User: How does this 84-residue minibinder sit on its target, chorismate mutase from Actinomycetota?

Target: MSGLEPLRLRLDVIDDEIARLLGERFEICREVAVYKSEHEIPMMQPGRVEEVRARYLARGAEVDLPADFSAGLFDLLIAATCRAEDELMDRLAAGAERRVKS

Starting design: SLKTKEELLREIEERARTMSLEEFHNLMSDIRRAFDRGLLTKEEAKELMLLLVREYREGVGADSPAGGFAQAYYLVLVAEIDRR

Folding the sequences together gives this model.
């Protein structure tokens, strides 16, 4: 058994927790999208996105992450969750149309 | 509403460099919808999305927060289309 095995196991634990936390974040974002839809709040809120982005960069710097990495991670996460929210809204609209027609 | 390839191209050429982030998001969604409904081939949809993201980022700056989001959003959409 190589000296790498204990390190790989530690990485596996971290990677599992990252996936769990990202999943929780996606779920909360879906709840936010439903709330915005029900209250006629715009999905795109650039000022809030810039605030959260700045927070990601600041928190990343506290733990010595490269700034470009933190920015790229944030941008991907927001884009992916925005796409998930869009698909949720499309499915809800399609469901409402079918109910009206029946 | 469902837009034709020609309508989508005209909007990109006329507005992409000066549109808001919300307008960018909405036009990308229009392209995706046209693809989903069969008005665009996979290649046509990806070509329009590429043109849109390039022109938009020229307007807002590739290194701006809006430019970063736009690039990531484009990549997610292309990956989704490639799986279809």
């Amino acid at each position: 058994m190589s000296g790498l095995e204990p390190l790989r196991l530690r990485l596996d634990v971290i990677d599992d927790e990252i996936a769990r936390l990202l999943g929780e974040r996606f779920e909360i974002c879906r709840e936010v999208a439903v709330y915005k839809s029900e209250h006629e709040i715009p999905m795109m809120q650039p000022g809030r996105v810039e605030e959260v982005r700045a927070r990601y960069l600041a928190r990343g710097a506290e733990v010595d992450l490269p700034a470009d990495f933190s920015a790229g991670l944030f941008d991907l996460l927001i884009a992916a969750t925005c796409r998930a929210e869009d698909e949720l809204m499309d499915r809800l609209a399609a469901g409402a149309e079918r109910r009206v027609k029946s | 509403s469902l837009k034709t390839k020609e309508e989508l191209l005209r909007e990109i050429e006329e507005r992409a460099r000066t549109m808001s982030l919300e307008e960018f998001h909405n036009l990308m969604s229009d392209i995706r919808r046209a693809f989903d409904r069969g008005l665009l081939t996979k290649e046509e949809a990806k070509e329009l999305m590429l043109l849109l993201v390039r022109e938009y980022r020229e307007g807002v700056g590739a290194d701006s927060p809006a430019g970063g989001f736009a690039q990531a959003y484009y990549l997610v959409l292309v990956a989704e289309i490639d799986r279809r």

Expert: It docks through helices 2 and 4. Helix 2 covers target Met44 and Asp86, while helix 4 lies along the target helix from Asp75 to Glu87. All structures and outcomes here are computed, so experiments might show something different. Each variant alters the binder and is compared with the current lead, initially this design.

User: Binder Pro65 grazes target Glu50 and Arg53, and Phe69 nestles against target Met44, Ile78, Ala79 and Cys82. Rate Pro65Ser with Phe69Gly as positive, negative or null for affinity.

Expert: Strongly negative, by prediction, with no reliable docking. Glycine probably leaves the ring's hydrophobic patch unfilled, though the serine may contribute.

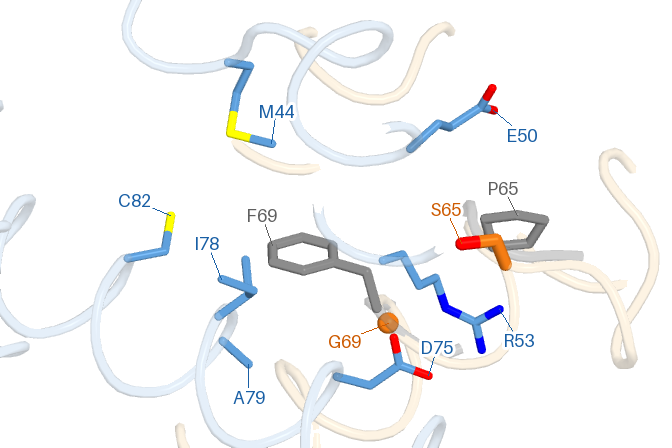
Phe69Gly and Pro65Ser overlaid on the earlier pose near target Met44, Arg53 and Ile78, with old side chains gray, new ones orange and target residues blue. These views use one predicted model apiece and draw its polar contacts as dashes; the discussion ignores those that don't recur across predictions.

User: Binder Tyr73 touches target Ala79, Cys82 and Arg83 and hydrogen-bonds to Asp86. Does Tyr73Trp, with Pro65Phe at the rim, lose affinity?

Expert: Yes, predicted affinity drops, and the placement becomes uncertain. Tryptophan lacks the bonding hydroxyl, and either larger side chain might fit poorly.

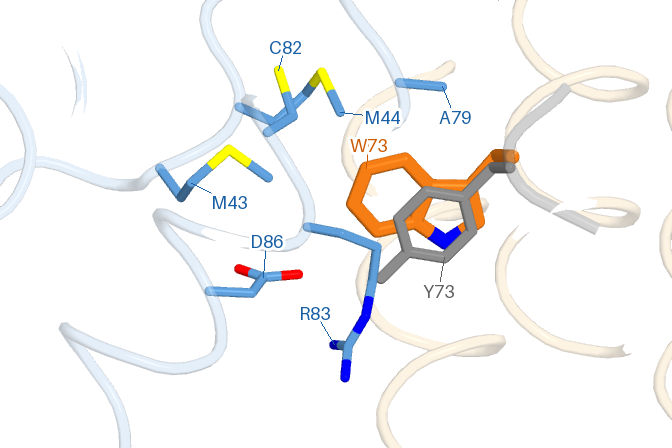
Tyr73Trp beside target Ala79, Cys82, Arg83 and Asp86.

User: Binder Glu80 forms a salt bridge with target Arg83, near Glu87. Does Glu80Arg with Tyr73Glu hurt binding?

Expert: Yes, modelled binding suffers badly, and no clear arrangement emerges. The pair likely sacrifices aromatic packing while pointing a positive charge at target Arg83.

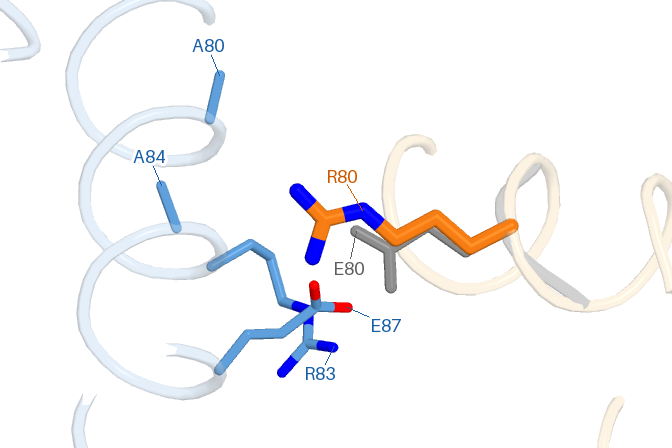
Glu80Arg overlaid on the earlier pose near target Arg83 and Glu87.

User: Binder Leu77 rests against target Arg83, and Phe69 covers the hydrophobic patch. Is the Phe69Leu, Leu77Tyr variant stronger than the current lead?

Expert: No, it is predicted to be weaker, without a dependable pose. Leucine may fill the patch less fully, or tyrosine may crowd target Arg83.

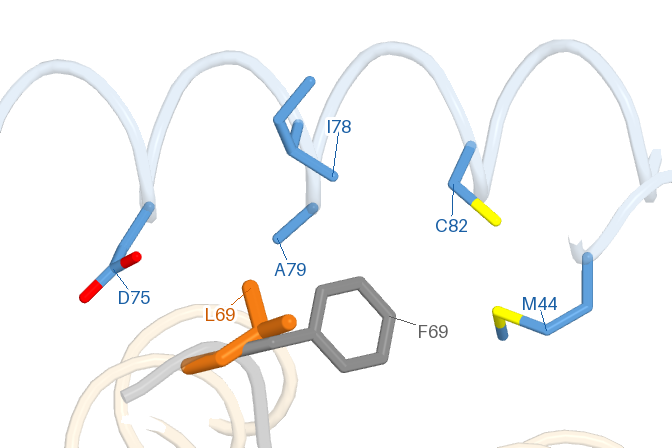
Phe69Leu beside target Met44, Ile78, Ala79 and Cys82.

User: Binder Ala72 sits against target Asp75. Tell me whether Ala72Phe, with Leu77Glu beside target Arg83, leaves binding better or worse.

Expert: Much worse in the prediction, with contacts unresolved. Glutamate could in principle pair with arginine, but a phenyl ring may be too large for alanine's space.

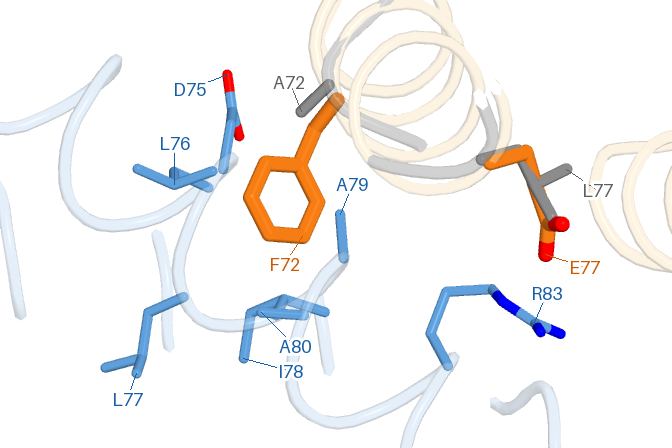
Ala72Phe and Leu77Glu overlaid on the earlier pose near target Asp75 and Arg83.

User: Binder His25 touches target Met44 and, like Tyr73, hydrogen-bonds to target Asp86. I'm worried His25Phe with Tyr73Phe might wreck binding. Should I be?

Expert: Yes, binding is predicted to worsen sharply, and the binder finds no convincing seat. Neither new ring can hydrogen-bond, which may leave target Asp86 without a polar partner.

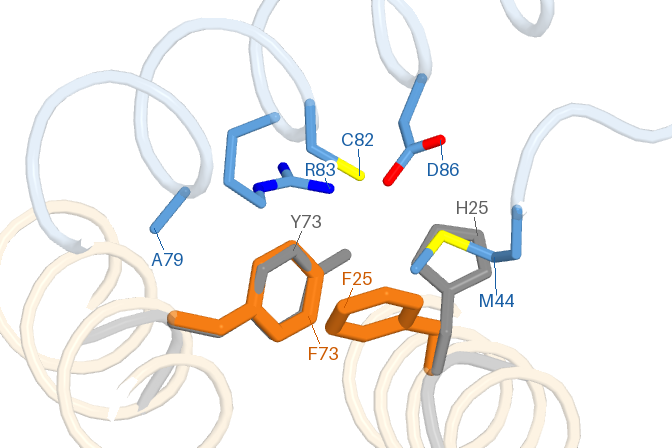
His25Phe and Tyr73Phe overlaid on the earlier pose near target Met44 and Asp86.

User: Binder Leu21 leans on target Met44. How does Leu21Lys rate, together with Glu80Leu at the salt bridge?

Expert: Very negative for expected affinity, with the docking in doubt. Plausible costs are a charge beside methionine and the lost pairing with target Arg83.

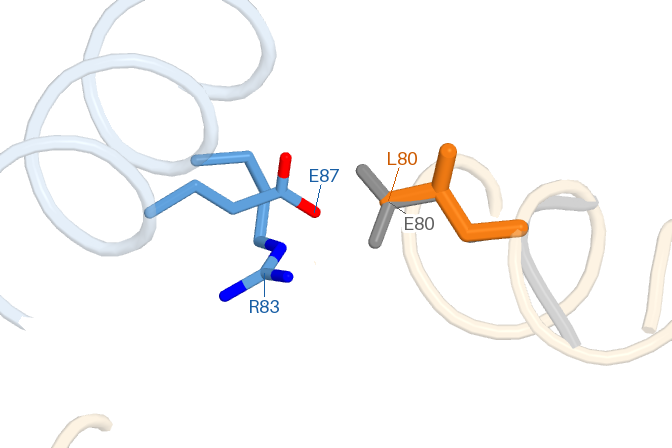
Glu80Leu overlaid on the earlier pose near target Arg83 and Glu87.

User: Binder Gly68 just brushes target Asp75, as Pro65 does target Arg53. Does the Pro65Tyr, Gly68Lys variant lose affinity?

Expert: Yes, the computed loss is large, and no trustworthy complex forms. This end of helix 4 may lack room for so much bulk.

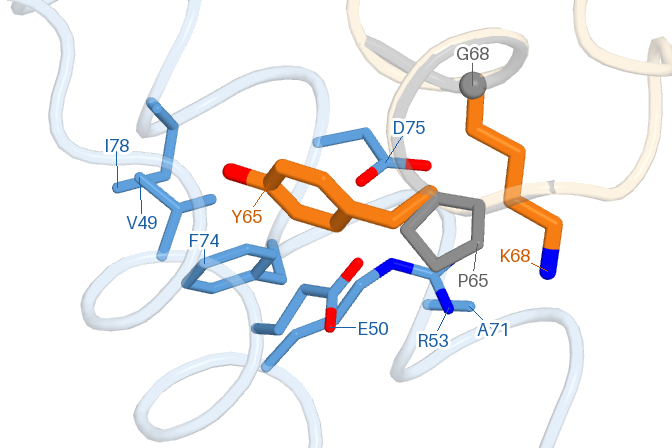
Pro65Tyr and Gly68Lys overlaid on the earlier pose near target Glu50, Arg53 and Asp75.

User: Binder Arg32 lies near target Arg83, another positive charge. Does Arg32Asp, with His25Ser beside target Met44 and Asp86, hurt binding?

Expert: Yes, predicted binding falls steeply, leaving the pose unsettled. Serine probably gives up the ring's packing, and aspartate may be repelled by the target's nearby acids.

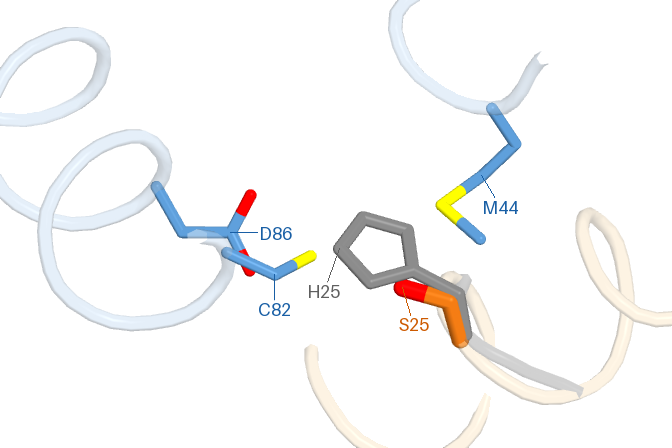
His25Ser overlaid on the earlier pose near target Met44, Cys82 and Asp86.

User: Binder Glu22 contacts target Met44, and Glu80 pairs with target Arg83. Is the Glu22Tyr, Glu80Val variant stronger than the current lead?

Expert: No, far weaker as modelled, with no firm placement. Losing the salt bridge is one possible cause, inseparable here from the tyrosine's effect.

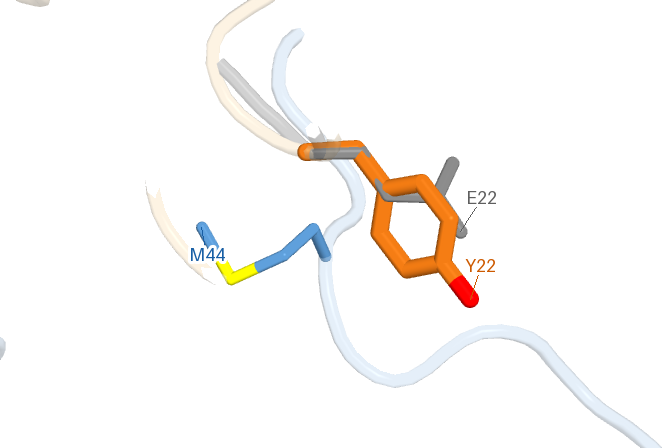
Glu22Tyr overlaid on the earlier pose near target Met44.

User: Binder His25 meets target Met44 and Asp86, and Leu77 meets target Arg83. Is binding better or worse with His25Phe and Leu77Asn?

Expert: Better, by prediction, so this becomes the current lead. Phe25 packs against target Met43, Met44 and Asp86, and Asn77 stays against target Arg83. Binder Tyr73 loses its hydrogen bond to target Asp86, but binder Ser29 gains one, and binder Arg32 trades its closeness to target Arg83 for salt bridges with Asp86 and Asp90.

Phenylalanine plausibly suits the methionines provided other residues satisfy the aspartate. It fares badly alongside Tyr73Phe, however, so neither replacement earns sole credit.

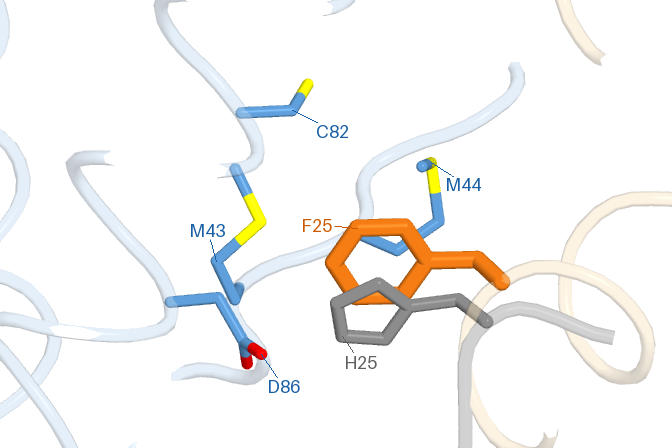
His25Phe beside target Met43, Met44, Cys82 and Asp86.

User: Should I worry about Phe25Tyr with Ser29Lys, which changes that ring and the serine bonded to target Asp86?

Expert: Yes, binding is expected to worsen greatly. Binder Tyr25 and Tyr73 hydrogen-bond to target Asp86, and Lys29 forms a salt bridge with it. But binder Arg32 and Arg33 lose their bridges to that aspartate, and the ring leaves target Met43. The new partners may merely displace better ones.

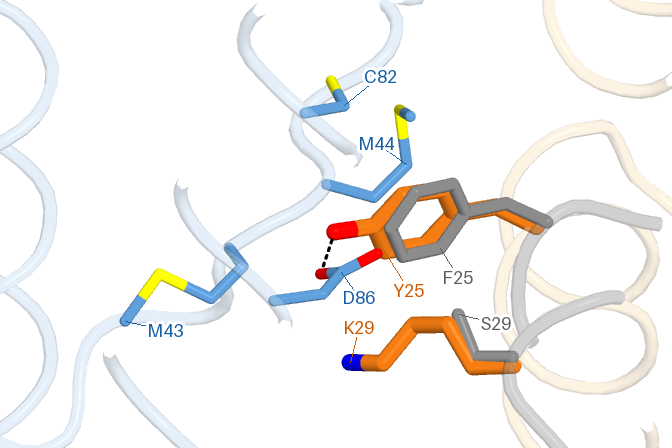
Phe25Tyr and Ser29Lys beside target Met43, Met44 and Asp86.

User: Binder Arg33 bridges to target Asp86 and Asp90, and Ala72 abuts target Asp75. Rate Arg33Glu with Ala72Leu.

Expert: Heavily negative for predicted affinity, and the interface is undefined. Glutamate likely repels the aspartates, while leucine may overfill a tight spot.

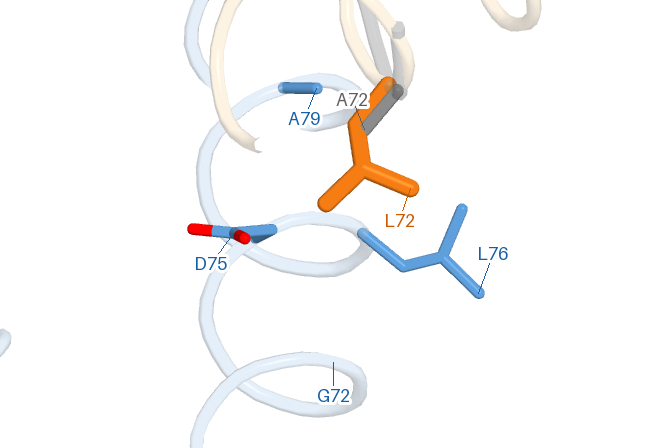
Ala72Leu overlaid on the earlier pose near target Asp75, Leu76 and Ala79.

User: Binder Phe25 and Phe69 both touch target Met44. Does the Phe25Ala, Phe69Tyr variant lose affinity?

Expert: Yes, a great deal as computed, with no secure docking. Alanine probably uncovers the methionines, and the added hydroxyl may suit the hydrophobic patch poorly.

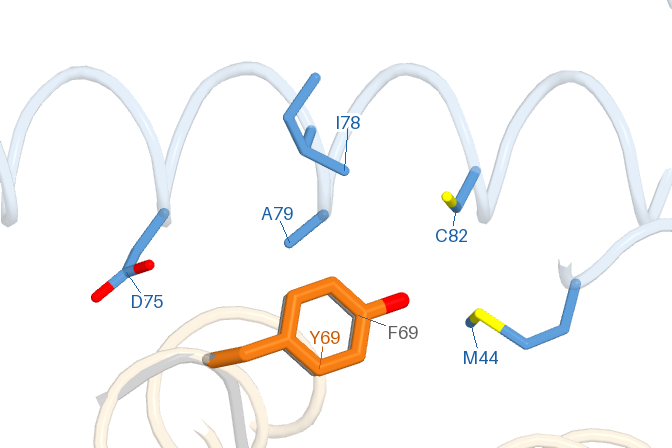
Phe69Tyr beside target Met44, Ile78 and Ala79.

User: Binder Glu80 pairs with target Arg83, and Arg84, at the binder's tail, with target Glu87. Does Glu80Tyr with Arg84Lys hurt?

Expert: Yes, modelled binding is much poorer, and the binder shifts. Tyr80 still lies against target Arg83, but Lys84 makes no lasting contact. Losing both salt bridges is the likely cost.

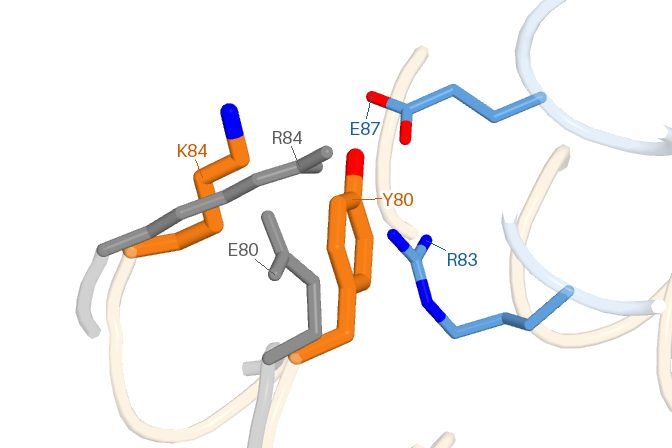
Glu80Tyr and Arg84Lys with target Arg83 and Glu87.

User: Binder Phe25 covers target Met43, Met44 and Asp86, while Tyr73 lies across target Ala79, Cys82 and Arg83. Is the Phe25Val, Tyr73Arg variant stronger than the current lead?

Expert: No, it is predicted to be far weaker, with an uncertain placement. Removing both rings probably costs central packing, and the new arginine may repel target Arg83.

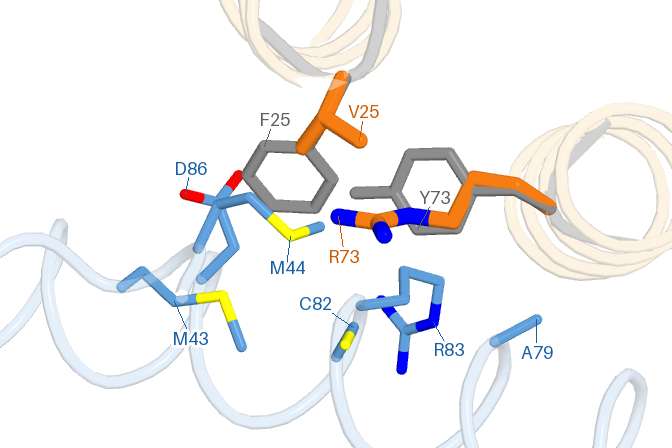
Tyr73Arg and Phe25Val overlaid on the earlier pose near target Met44, Cys82 and Arg83.

User: Binder Val76 fits against target Ala79, Ala80 and Arg83, and binder Asn77 touches the same arginine. Do Val76Tyr and Asn77Ser leave binding better or worse?

Expert: Far worse, as modelled. Tyr76 loses target Ala79, Ser77 hardly reaches target Arg83, and binder Tyr73 comes off target Cys82. The bulkier residue may prop the helices apart.

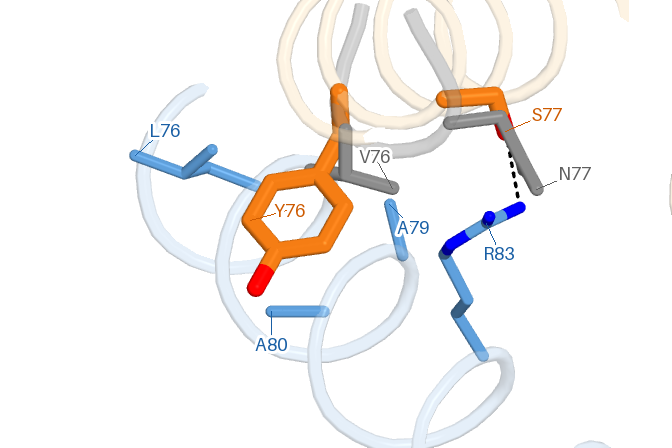
Val76Tyr and Asn77Ser beside target Ala79, Ala80 and Arg83.

User: Binder Phe24 makes no consistent contact with the target, and Gly68 only skims target Asp75. I'm worried Phe24Trp with Gly68Ser might wreck binding. Should I be?

Expert: No, binding is predicted to improve, making this the current lead. Trp24 still has no lasting target contact, and Ser68 merely grazes target Arg53 and Asp75, so their own contacts don't explain the gain.

Elsewhere, binder Phe25 reaches target Cys82 and binder Asn77 hydrogen-bonds to target Arg83, although binder Arg32 nears that arginine again and binder Arg33 loses its bridge to target Asp86. A subtle reseating by either replacement may be responsible.

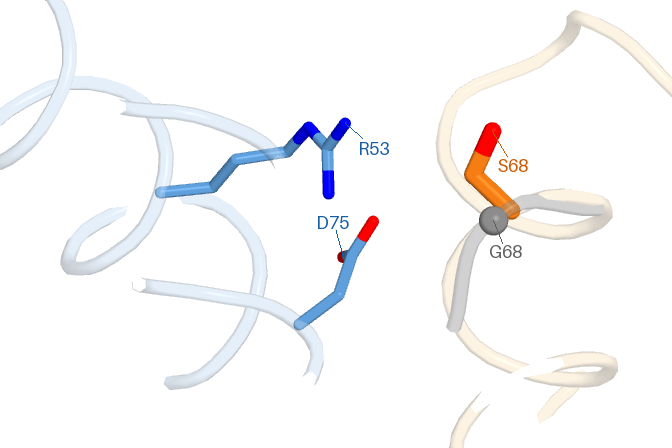
Gly68Ser beside target Arg53 and Asp75.

User: Binder Glu22 rests on target Met44 and Pro46, and Tyr73 on target Ala79, Cys82 and Arg83. Rate Glu22Ile with Tyr73His.

Expert: Strongly negative for computed affinity, with no clear docking. The smaller, more polar histidine may cover tyrosine's site poorly, though isoleucine could share the blame.

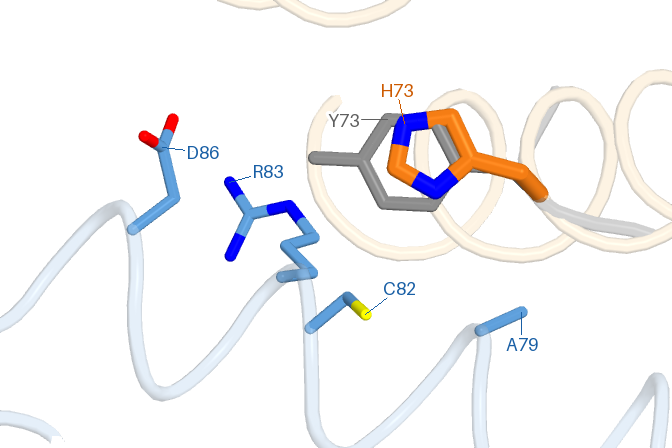
Tyr73His overlaid on the earlier pose near target Ala79, Cys82, Arg83 and Asp86.

User: Which design comes out best overall?

Expert: The one carrying Phe24Trp, His25Phe, Gly68Ser and Leu77Asn. It is predicted to bind far better than the start, with a confidently modelled interface.

Final design: SLKTKEELLREIEERARTMSLEEWFNLMSDIRRAFDRGLLTKEEAKELMLLLVREYREGVGADSPAGSFAQAYYLVNVAEIDRR

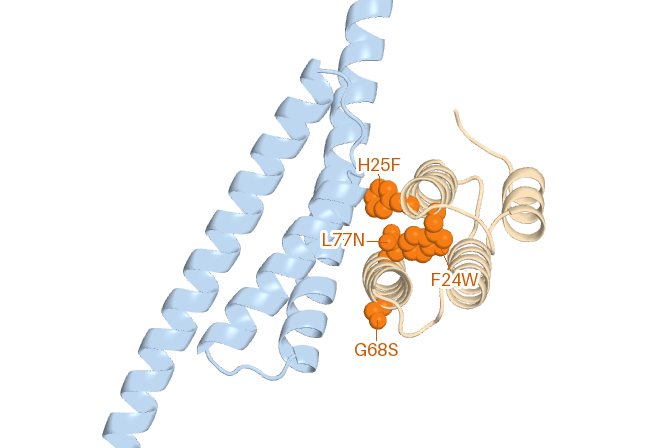
The whole final complex, with the target pale blue, the binder pale orange and side chains that differ from the start as orange spheres.

User: What does this target want from a binder?

Expert: Replacements come in pairs here, so each position's preference is an inference. The predictions favor an aromatic core: binder Phe25 on target Met43, Met44 and Cys82, Phe69 on target Met44, Ile78 and Ala79, and Tyr73 on target Ala79, Cys82 and Arg83. Compact side chains at binder positions 68, 72 and 76 seem to let the helices lie close.

Around that core, they favor complementary polar partners: binder Ser29, Arg32 and Arg33 for the target's Asp86 and Asp90 patch, Asn77 and Glu80 beside target Arg83, and Arg84 for target Glu87. They disfavor shrinking or charging the core rings, adding bulk where the helices meet, and placing like charges face to face. Extra bonds to target Asp86 also look unhelpful when they displace the arginines.